Q: The target is a RING-type E3 ubiquitin transferase from Halteria grandinella: MDDTSSQGTPAWVQRCSIISKYVKIGEEDVACAICYAAFKDGEDTSTLKCKHQFHPDCVKEWFKKKAICPVCRASARY

The starting antibody Fv is: VH: EVKLLESGGGLVKPGGSLKLSCTASGLFIRQLEMSWVRQIPEKRLEWVASINHDSKLYYPDSVAGRFTISRDNVRNILYLQMSSLRSEDTALYYCARGIFRDYWGQGTLVTVSS VL: DIVMTQAAFSNPVTLGTSASISCRSTKSVEDSDGDEWFYWYLQKPGQSPQLLIEQADVLASGVPNRFSSSGSGTDFTLRISRVEAEDVGVYYCAQDVEKPLTFGGGTKLEIK

A: Every structure and every shift in binding discussed here is computed, not measured.

Q: With each chain numbered sequentially, the first step is VH G26→A/D102→F. Both original residues only graze target Y36. What happens?

A: Predicted binding is much weaker, so the start remains the working design. VH A26 still grazes Y36, while VH F102 has no stable contact. VH V2 and Y103 settle against Y36 and VH F100 gains target P70, but VH L32 loses its packing on Y36, as does VH Q31 on target V30 and A31. The loops may have shifted, through either replacement or both.

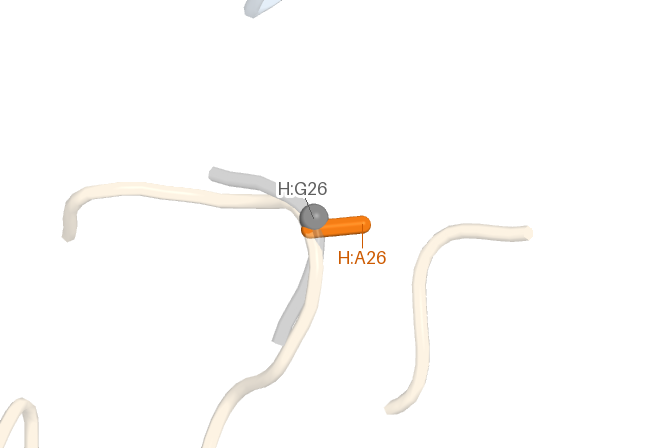
VH G26→A is shown with the old side chain gray and the new one orange; target residues, blue in close-ups, are too distant to appear here. Throughout, dashed lines are the polar contacts of just the one model drawn; the text follows the consensus of the predictions, so the two can differ.

Q: VH R97 lies against target Y36 and hydrogen-bonds to it. What does VH R97→W do?

A: It is predicted to diminish binding greatly and is dropped. The design has no reliable bound arrangement, so its contacts are unknown. A rigid indole may fit poorly where a flexible, polar side chain sat.

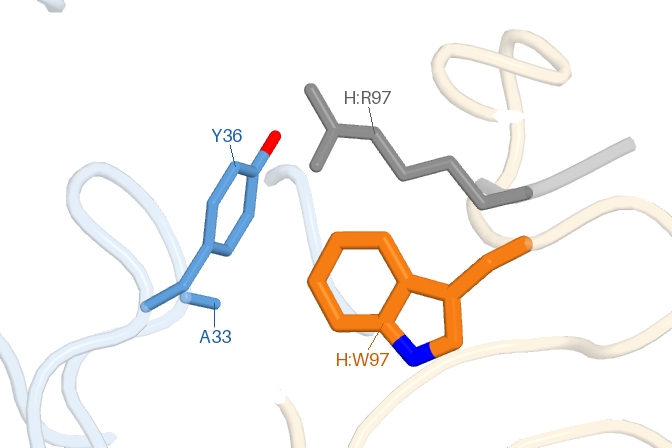
VH R97→W is shown with target A33 and Y36.

Q: What about VH R97→K/VL L59→D? The arginine bonds to target Y36, and the leucine, in CDR-L2, has no lasting contact.

A: The pair ranks higher and becomes the working design. VH K97 keeps the hydrogen bond and packing with Y36, and VL D59 brushes target K65. VH V2 also meets Y36, while VH Q31 loses packing on target A31. The slimmer lysine may leave more room around the tyrosine, or the aspartate may suit the nearby positive charge; their effects cannot be separated.

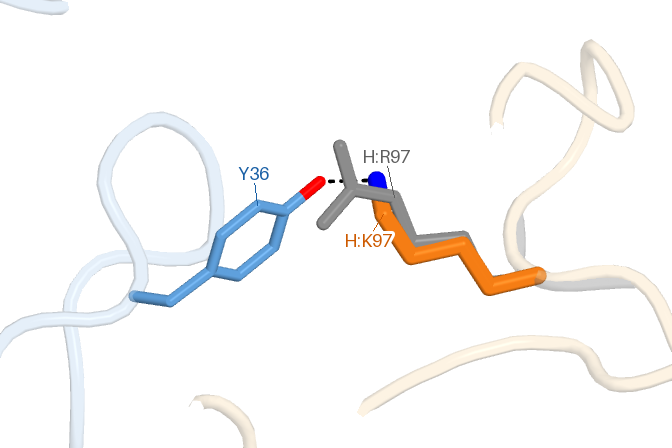
VH R97→K appears beside target Y36.

Q: VH R30 forms a salt bridge with target E28 and a hydrogen bond to the backbone of target D29, while VL D35 skims target I68. How does VH R30→Y/VL D35→Y fare?

A: Predicted affinity falls, and neither is kept. VH Y30 retains the packing and backbone bond, but not the salt bridge. VL Y35 rests on target A67 and I68, hydrogen-bonding to the A67 backbone and target S75. VH Q31 regains target A31, and target K66 trades VL Q55 and D57 for VL E54. Losing the charge pair with E28 may outweigh the added contacts.

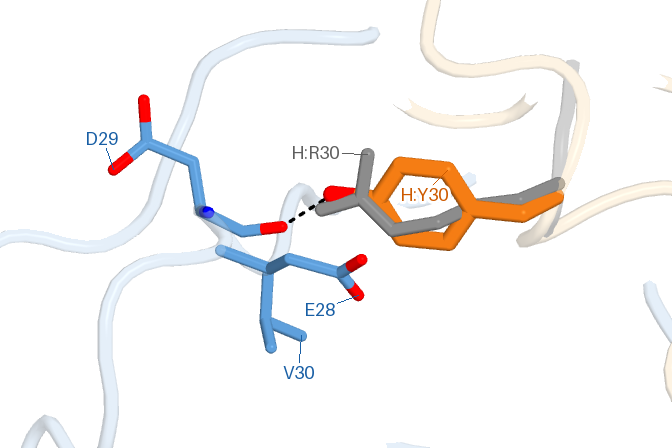
VH R30→Y is drawn with target E28, D29 and V30.

Q: In CDR-H3, VH I99 sits against target P70 and R73, and VH F100 against target W62. What comes of VH I99→F/F100→W?

A: It is inferior by the score and is set aside. VH F99 adds target I68 and V71, and VH W100 adds P70, but target K66 loses its salt bridge with VL D57 and its packing with VL V58. The larger rings may nudge VL away from the target.

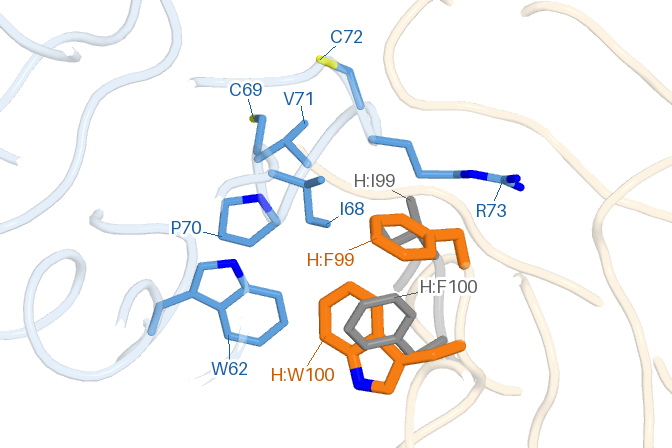
VH I99→F/F100→W is shown with target W62, I68, P70, V71 and R73.

Q: VH L32, in CDR-H1, now only just reaches target A33 and Y36. And VH L32→F?

A: This replacement is predicted to boost binding and joins the working design. Phenylalanine packs against both residues, with no contact changes elsewhere. Its broad ring probably fills space that leucine leaves open beside the small alanine and the aromatic tyrosine.

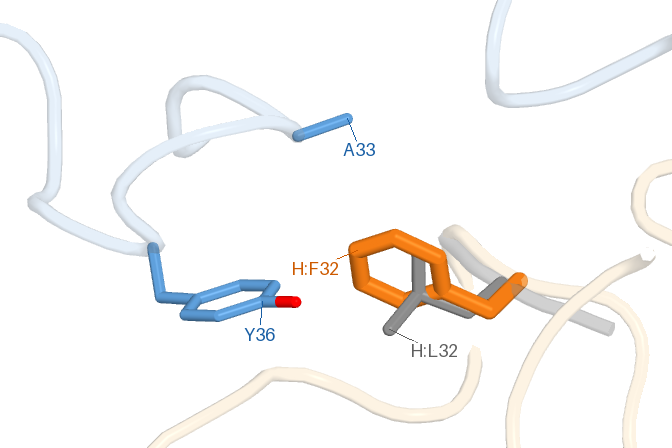
VH L32→F appears with target A33 and Y36.

Q: Its neighbor VH Q31 currently rests on target A31 and hydrogen-bonds to that residue's backbone. What follows from VH Q31→N?

A: Predicted affinity falls sharply, so glutamine stays. VH N31 loses both interactions and merely grazes target V71. Asparagine carries the same amide on a chain one carbon shorter, which suggests that reach matters here.

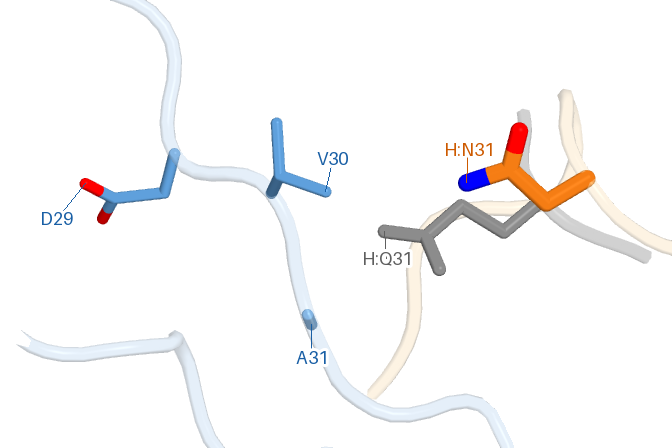
VH Q31→N is drawn with target D29, V30 and A31.

Q: VL D96, in CDR-L3, holds target R73 through a salt bridge and a backbone hydrogen bond. How does VL D96→Y compare?

A: It ranks lower and is not adopted. The backbone bond survives, but the salt bridge goes. Elsewhere, VH R101 gains bonds to the backbone of target A33 and I34, target P70 passes from VH I99 to F100, and VH K97 and VL V58 lose some packing. The likeliest cost is that R73 loses its negative partner.

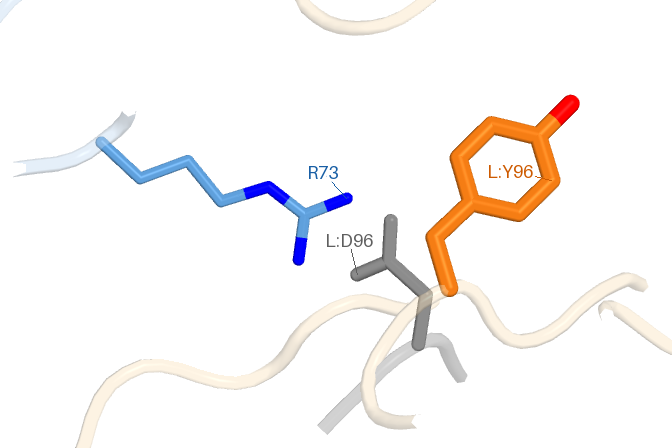
VL D96→Y is shown beside target R73.

Q: Back at the pair covering target P70, R73 and W62, what does VH I99→L/F100→L give?

A: Weaker predicted binding, so the working design stands. VH L99 keeps R73 but loses P70, VH L100 still meets W62, and VL V58 slips off target K66. Isoleucine's branching may fit the proline better, or an aromatic ring may suit the tryptophan better.

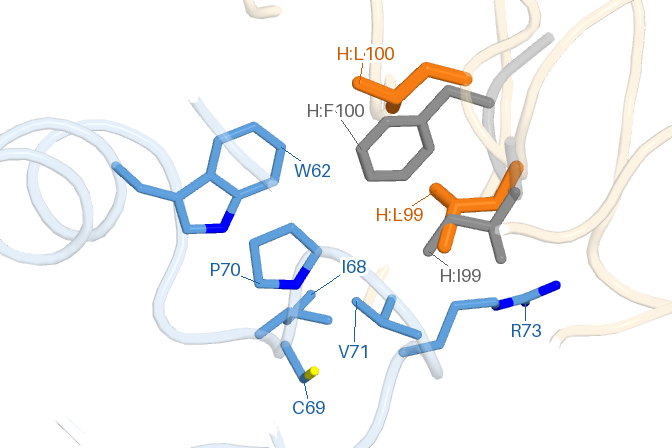
VH I99→L/F100→L appears with target W62, I68, P70, V71 and R73.

Q: VH G26 lies at the fringe of target Y36, and VH I99 contacts target P70 and R73. What about VH G26→A/I99→A?

A: The design ranks far lower and is discarded. VH A26 stays at the fringe, while VH A99 keeps only R73. Alanine is probably too short to cover P70, although losing glycine's backbone freedom could also contribute.

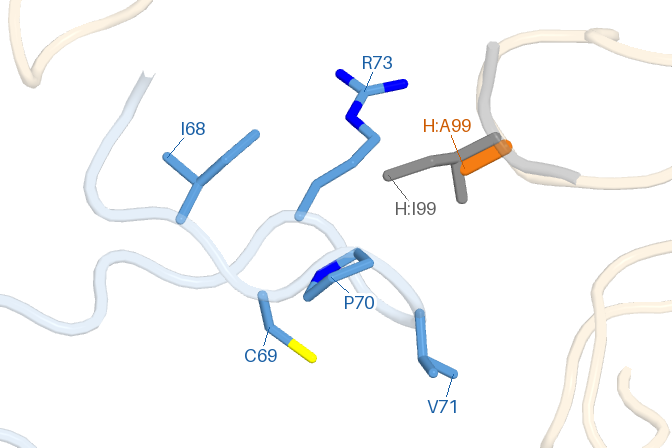
VH I99→A is drawn with target I68, C69, P70, V71 and R73.

Q: In CDR-L2, VL D57 makes a salt bridge with target K66, and VL V58 leans on target K65 and K66. What is the effect of VL D57→E/V58→I?

A: Predicted binding is about the same, and the working design is retained. VL I58 touches both lysines, while VL E57 has no persistent contact. That salt bridge may contribute little, or the larger isoleucine may offset its loss.

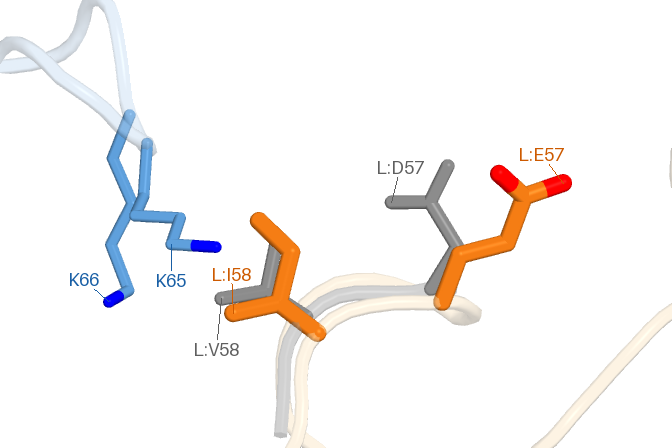
VL D57→E/V58→I is shown with target K65 and K66.

Q: VH L27, in CDR-H1, is another residue lying against target Y36. How does VH L27→S turn out?

A: It is far inferior by the score, so leucine remains. Serine still contacts Y36, but VH K97 loses its hydrogen bond to that tyrosine. Leucine's nonpolar bulk may hold the ring or the surrounding loops in position for that bond.

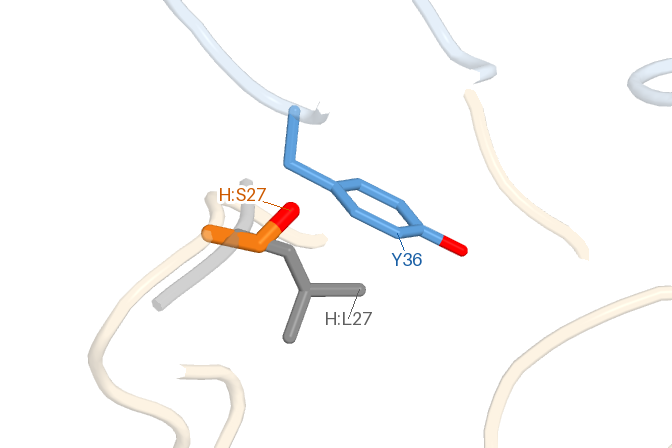
VH L27→S appears beside target Y36.

Q: VH G26 grazes target Y36, and VH F32 presses on target A33 and Y36. What happens with VH G26→D/F32→I?

A: Predicted affinity falls steeply, and both are rejected. VH D26 still grazes Y36, whereas VH I32 leaves it and scarcely reaches A33. This fits the idea that a ring fills the space better than leucine or isoleucine, but the glycine replacement may share the blame.

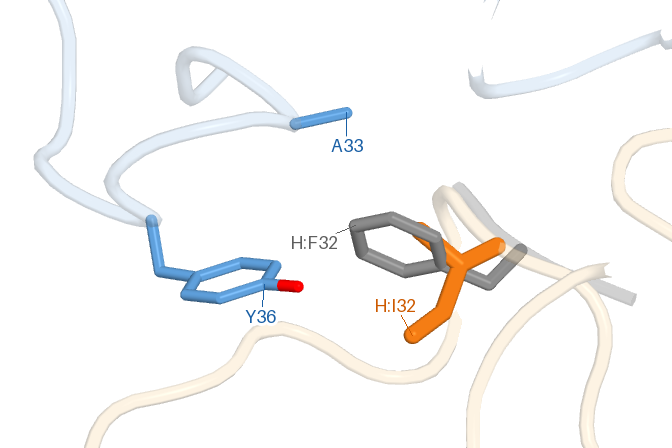
VH F32→I is drawn with target A33 and Y36.

Q: VH Q31 bonds to the backbone of target A31, and VH H53, in CDR-H2, lies on target V71 and C72. What does VH Q31→D/H53→Y do?

A: Together they are predicted to diminish binding and are not carried forward. VH Y53 keeps both contacts and adds target H52, but VH D31 loses A31 and only brushes V71. Like asparagine, aspartate seems too short, and it cannot donate a side-chain hydrogen bond when charged. The tyrosine's own effect is unresolved.

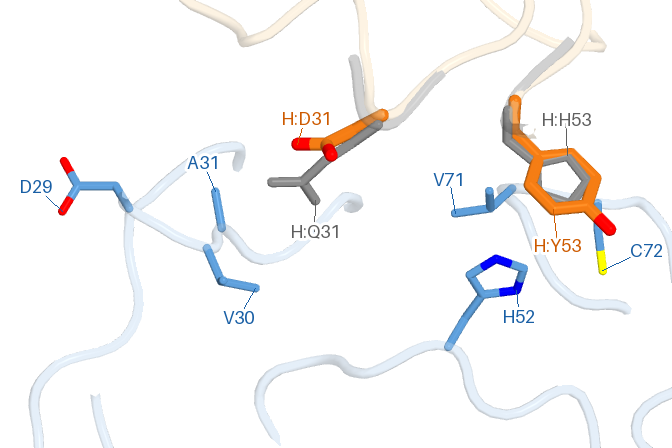
VH Q31→D/H53→Y is shown with target D29, V30, A31, H52, V71 and C72.

Q: Returning to the aspartate that pairs with target R73, what about VL D96→T?

A: Predicted binding is weaker, so aspartate stays. Threonine keeps the backbone bond and makes another hydrogen bond to R73 in place of the salt bridge. With both a large and a small neutral residue falling short, negative charge appears to be what counts.

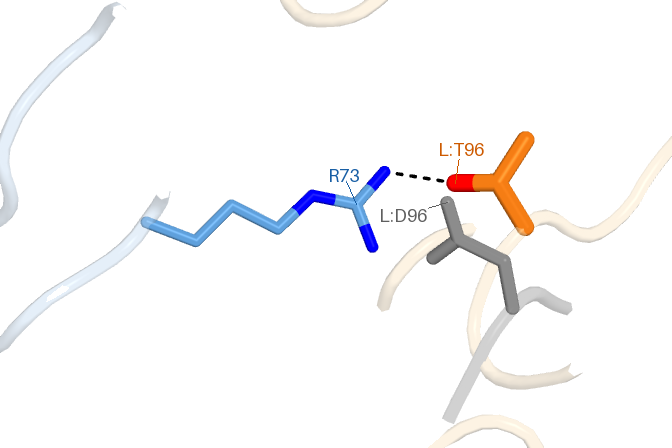
VL D96→T appears with target R73.

Q: VH F28, in CDR-H1, covers target D29 and A31, while VL D35, in CDR-L1, lightly touches target I68. How does VH F28→N/VL D35→T rank?

A: Much lower, leaving the working design unchanged. Neither new residue keeps a stable contact with the target. Removing the ring's broad packing surface is the more plausible cause, though this step does not isolate it.

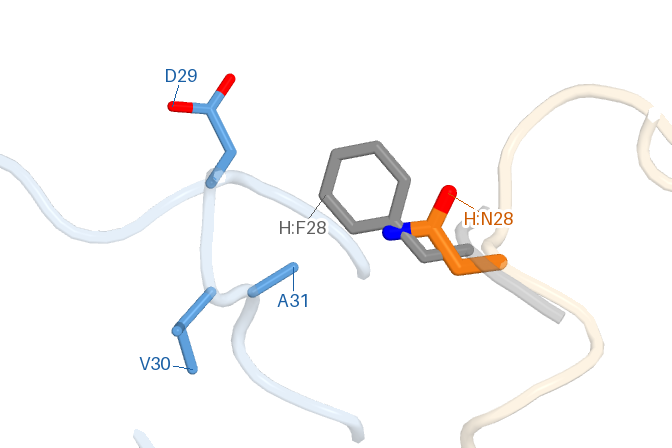
VH F28→N is drawn with target D29, V30 and A31.

Q: VH F28→R/F100→V changes that same ring on target D29 and A31, along with the one on target W62. What is the result?

A: Predicted binding is far weaker, and both phenylalanines are kept. The modelled complex is too uncertain for its contacts to explain why. Giving up aromatic packing in two loops at once may leave too little to seat the antibody.

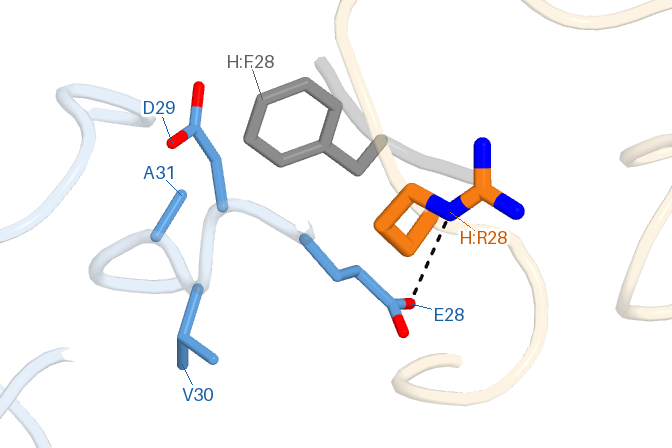
VH F28→R is shown with target E28, D29, V30 and A31.

Q: VH Y103, in CDR-H3, makes only glancing contact with target Y36. And VH Y103→V?

A: Predicted affinity is essentially level, and the replacement is not taken up. Valine has no regular contact with the target, which suggests that the tyrosine's light touch adds little.

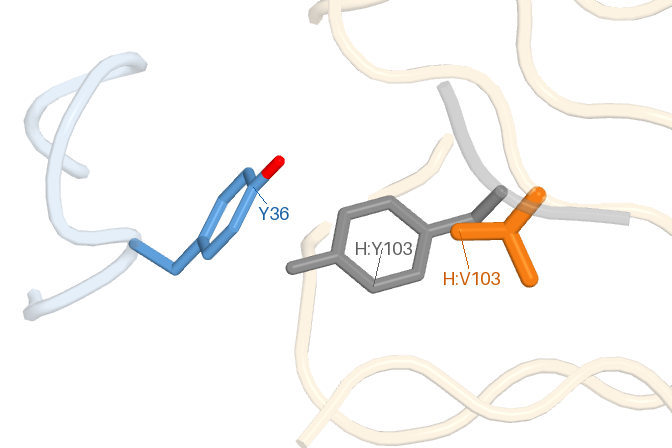
VH Y103→V appears with target Y36.

Q: Which design comes out best overall?

A: The working design carrying VH L32→F/VH R97→K/VL L59→D. It ranks higher than the start, and its interface is predicted with moderate confidence. Its sequence is: VH: EVKLLESGGGLVKPGGSLKLSCTASGLFIRQFEMSWVRQIPEKRLEWVASINHDSKLYYPDSVAGRFTISRDNVRNILYLQMSSLRSEDTALYYCAKGIFRDYWGQGTLVTVSS VL: DIVMTQAAFSNPVTLGTSASISCRSTKSVEDSDGDEWFYWYLQKPGQSPQLLIEQADVDASGVPNRFSSSGSGTDFTLRISRVEAEDVGVYYCAQDVEKPLTFGGGTKLEIK

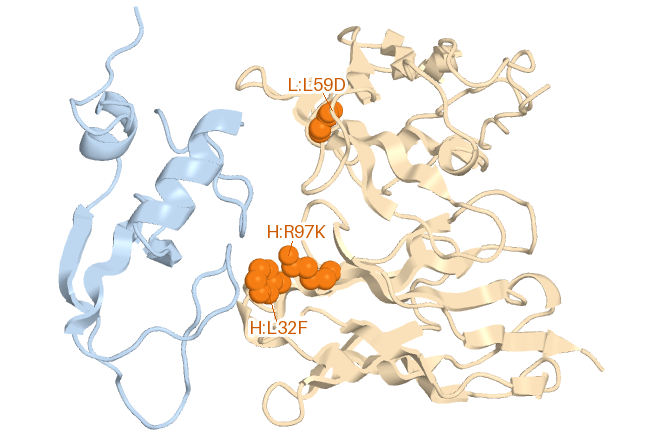
The whole final complex shows the target in pale blue and the binder in pale orange, with side chains that differ from the start as orange spheres.

Q: What does this target want from a binder?

A: The predictions favor close packing around target Y36, with an aromatic ring at VH 32, the only gain traced to a single replacement, and nonpolar leucine at VH 27. At VH 97 they favor a flexible hydrogen-bond donor over tryptophan, although lysine's advantage over arginine is seen only alongside VL D59. They also favor glutamine at VH 31, long enough to reach the backbone of target A31, and a negative charge at VL 96 facing target R73.

Paired replacements give less certain support for phenylalanine at VH 28 over target D29 and A31, arginine at VH 30 opposite target E28, isoleucine at VH 99 on target P70 and R73, and phenylalanine at VH 100 on target W62. Glycine looks safest at VH 26, since every pair that replaces it ranks far lower. VL 57, VL 58 and VH 103 appear more tolerant.

The predictions argue against shortening VH 31, putting a small polar residue at VH 27, neutralizing VL 96, stripping out the aromatic rings that pack on the target, or enlarging VH 99 and 100 together. Extra contacts alone are a poor guide, as several designs that gain them while losing a salt bridge or backbone hydrogen bond have weaker predicted binding.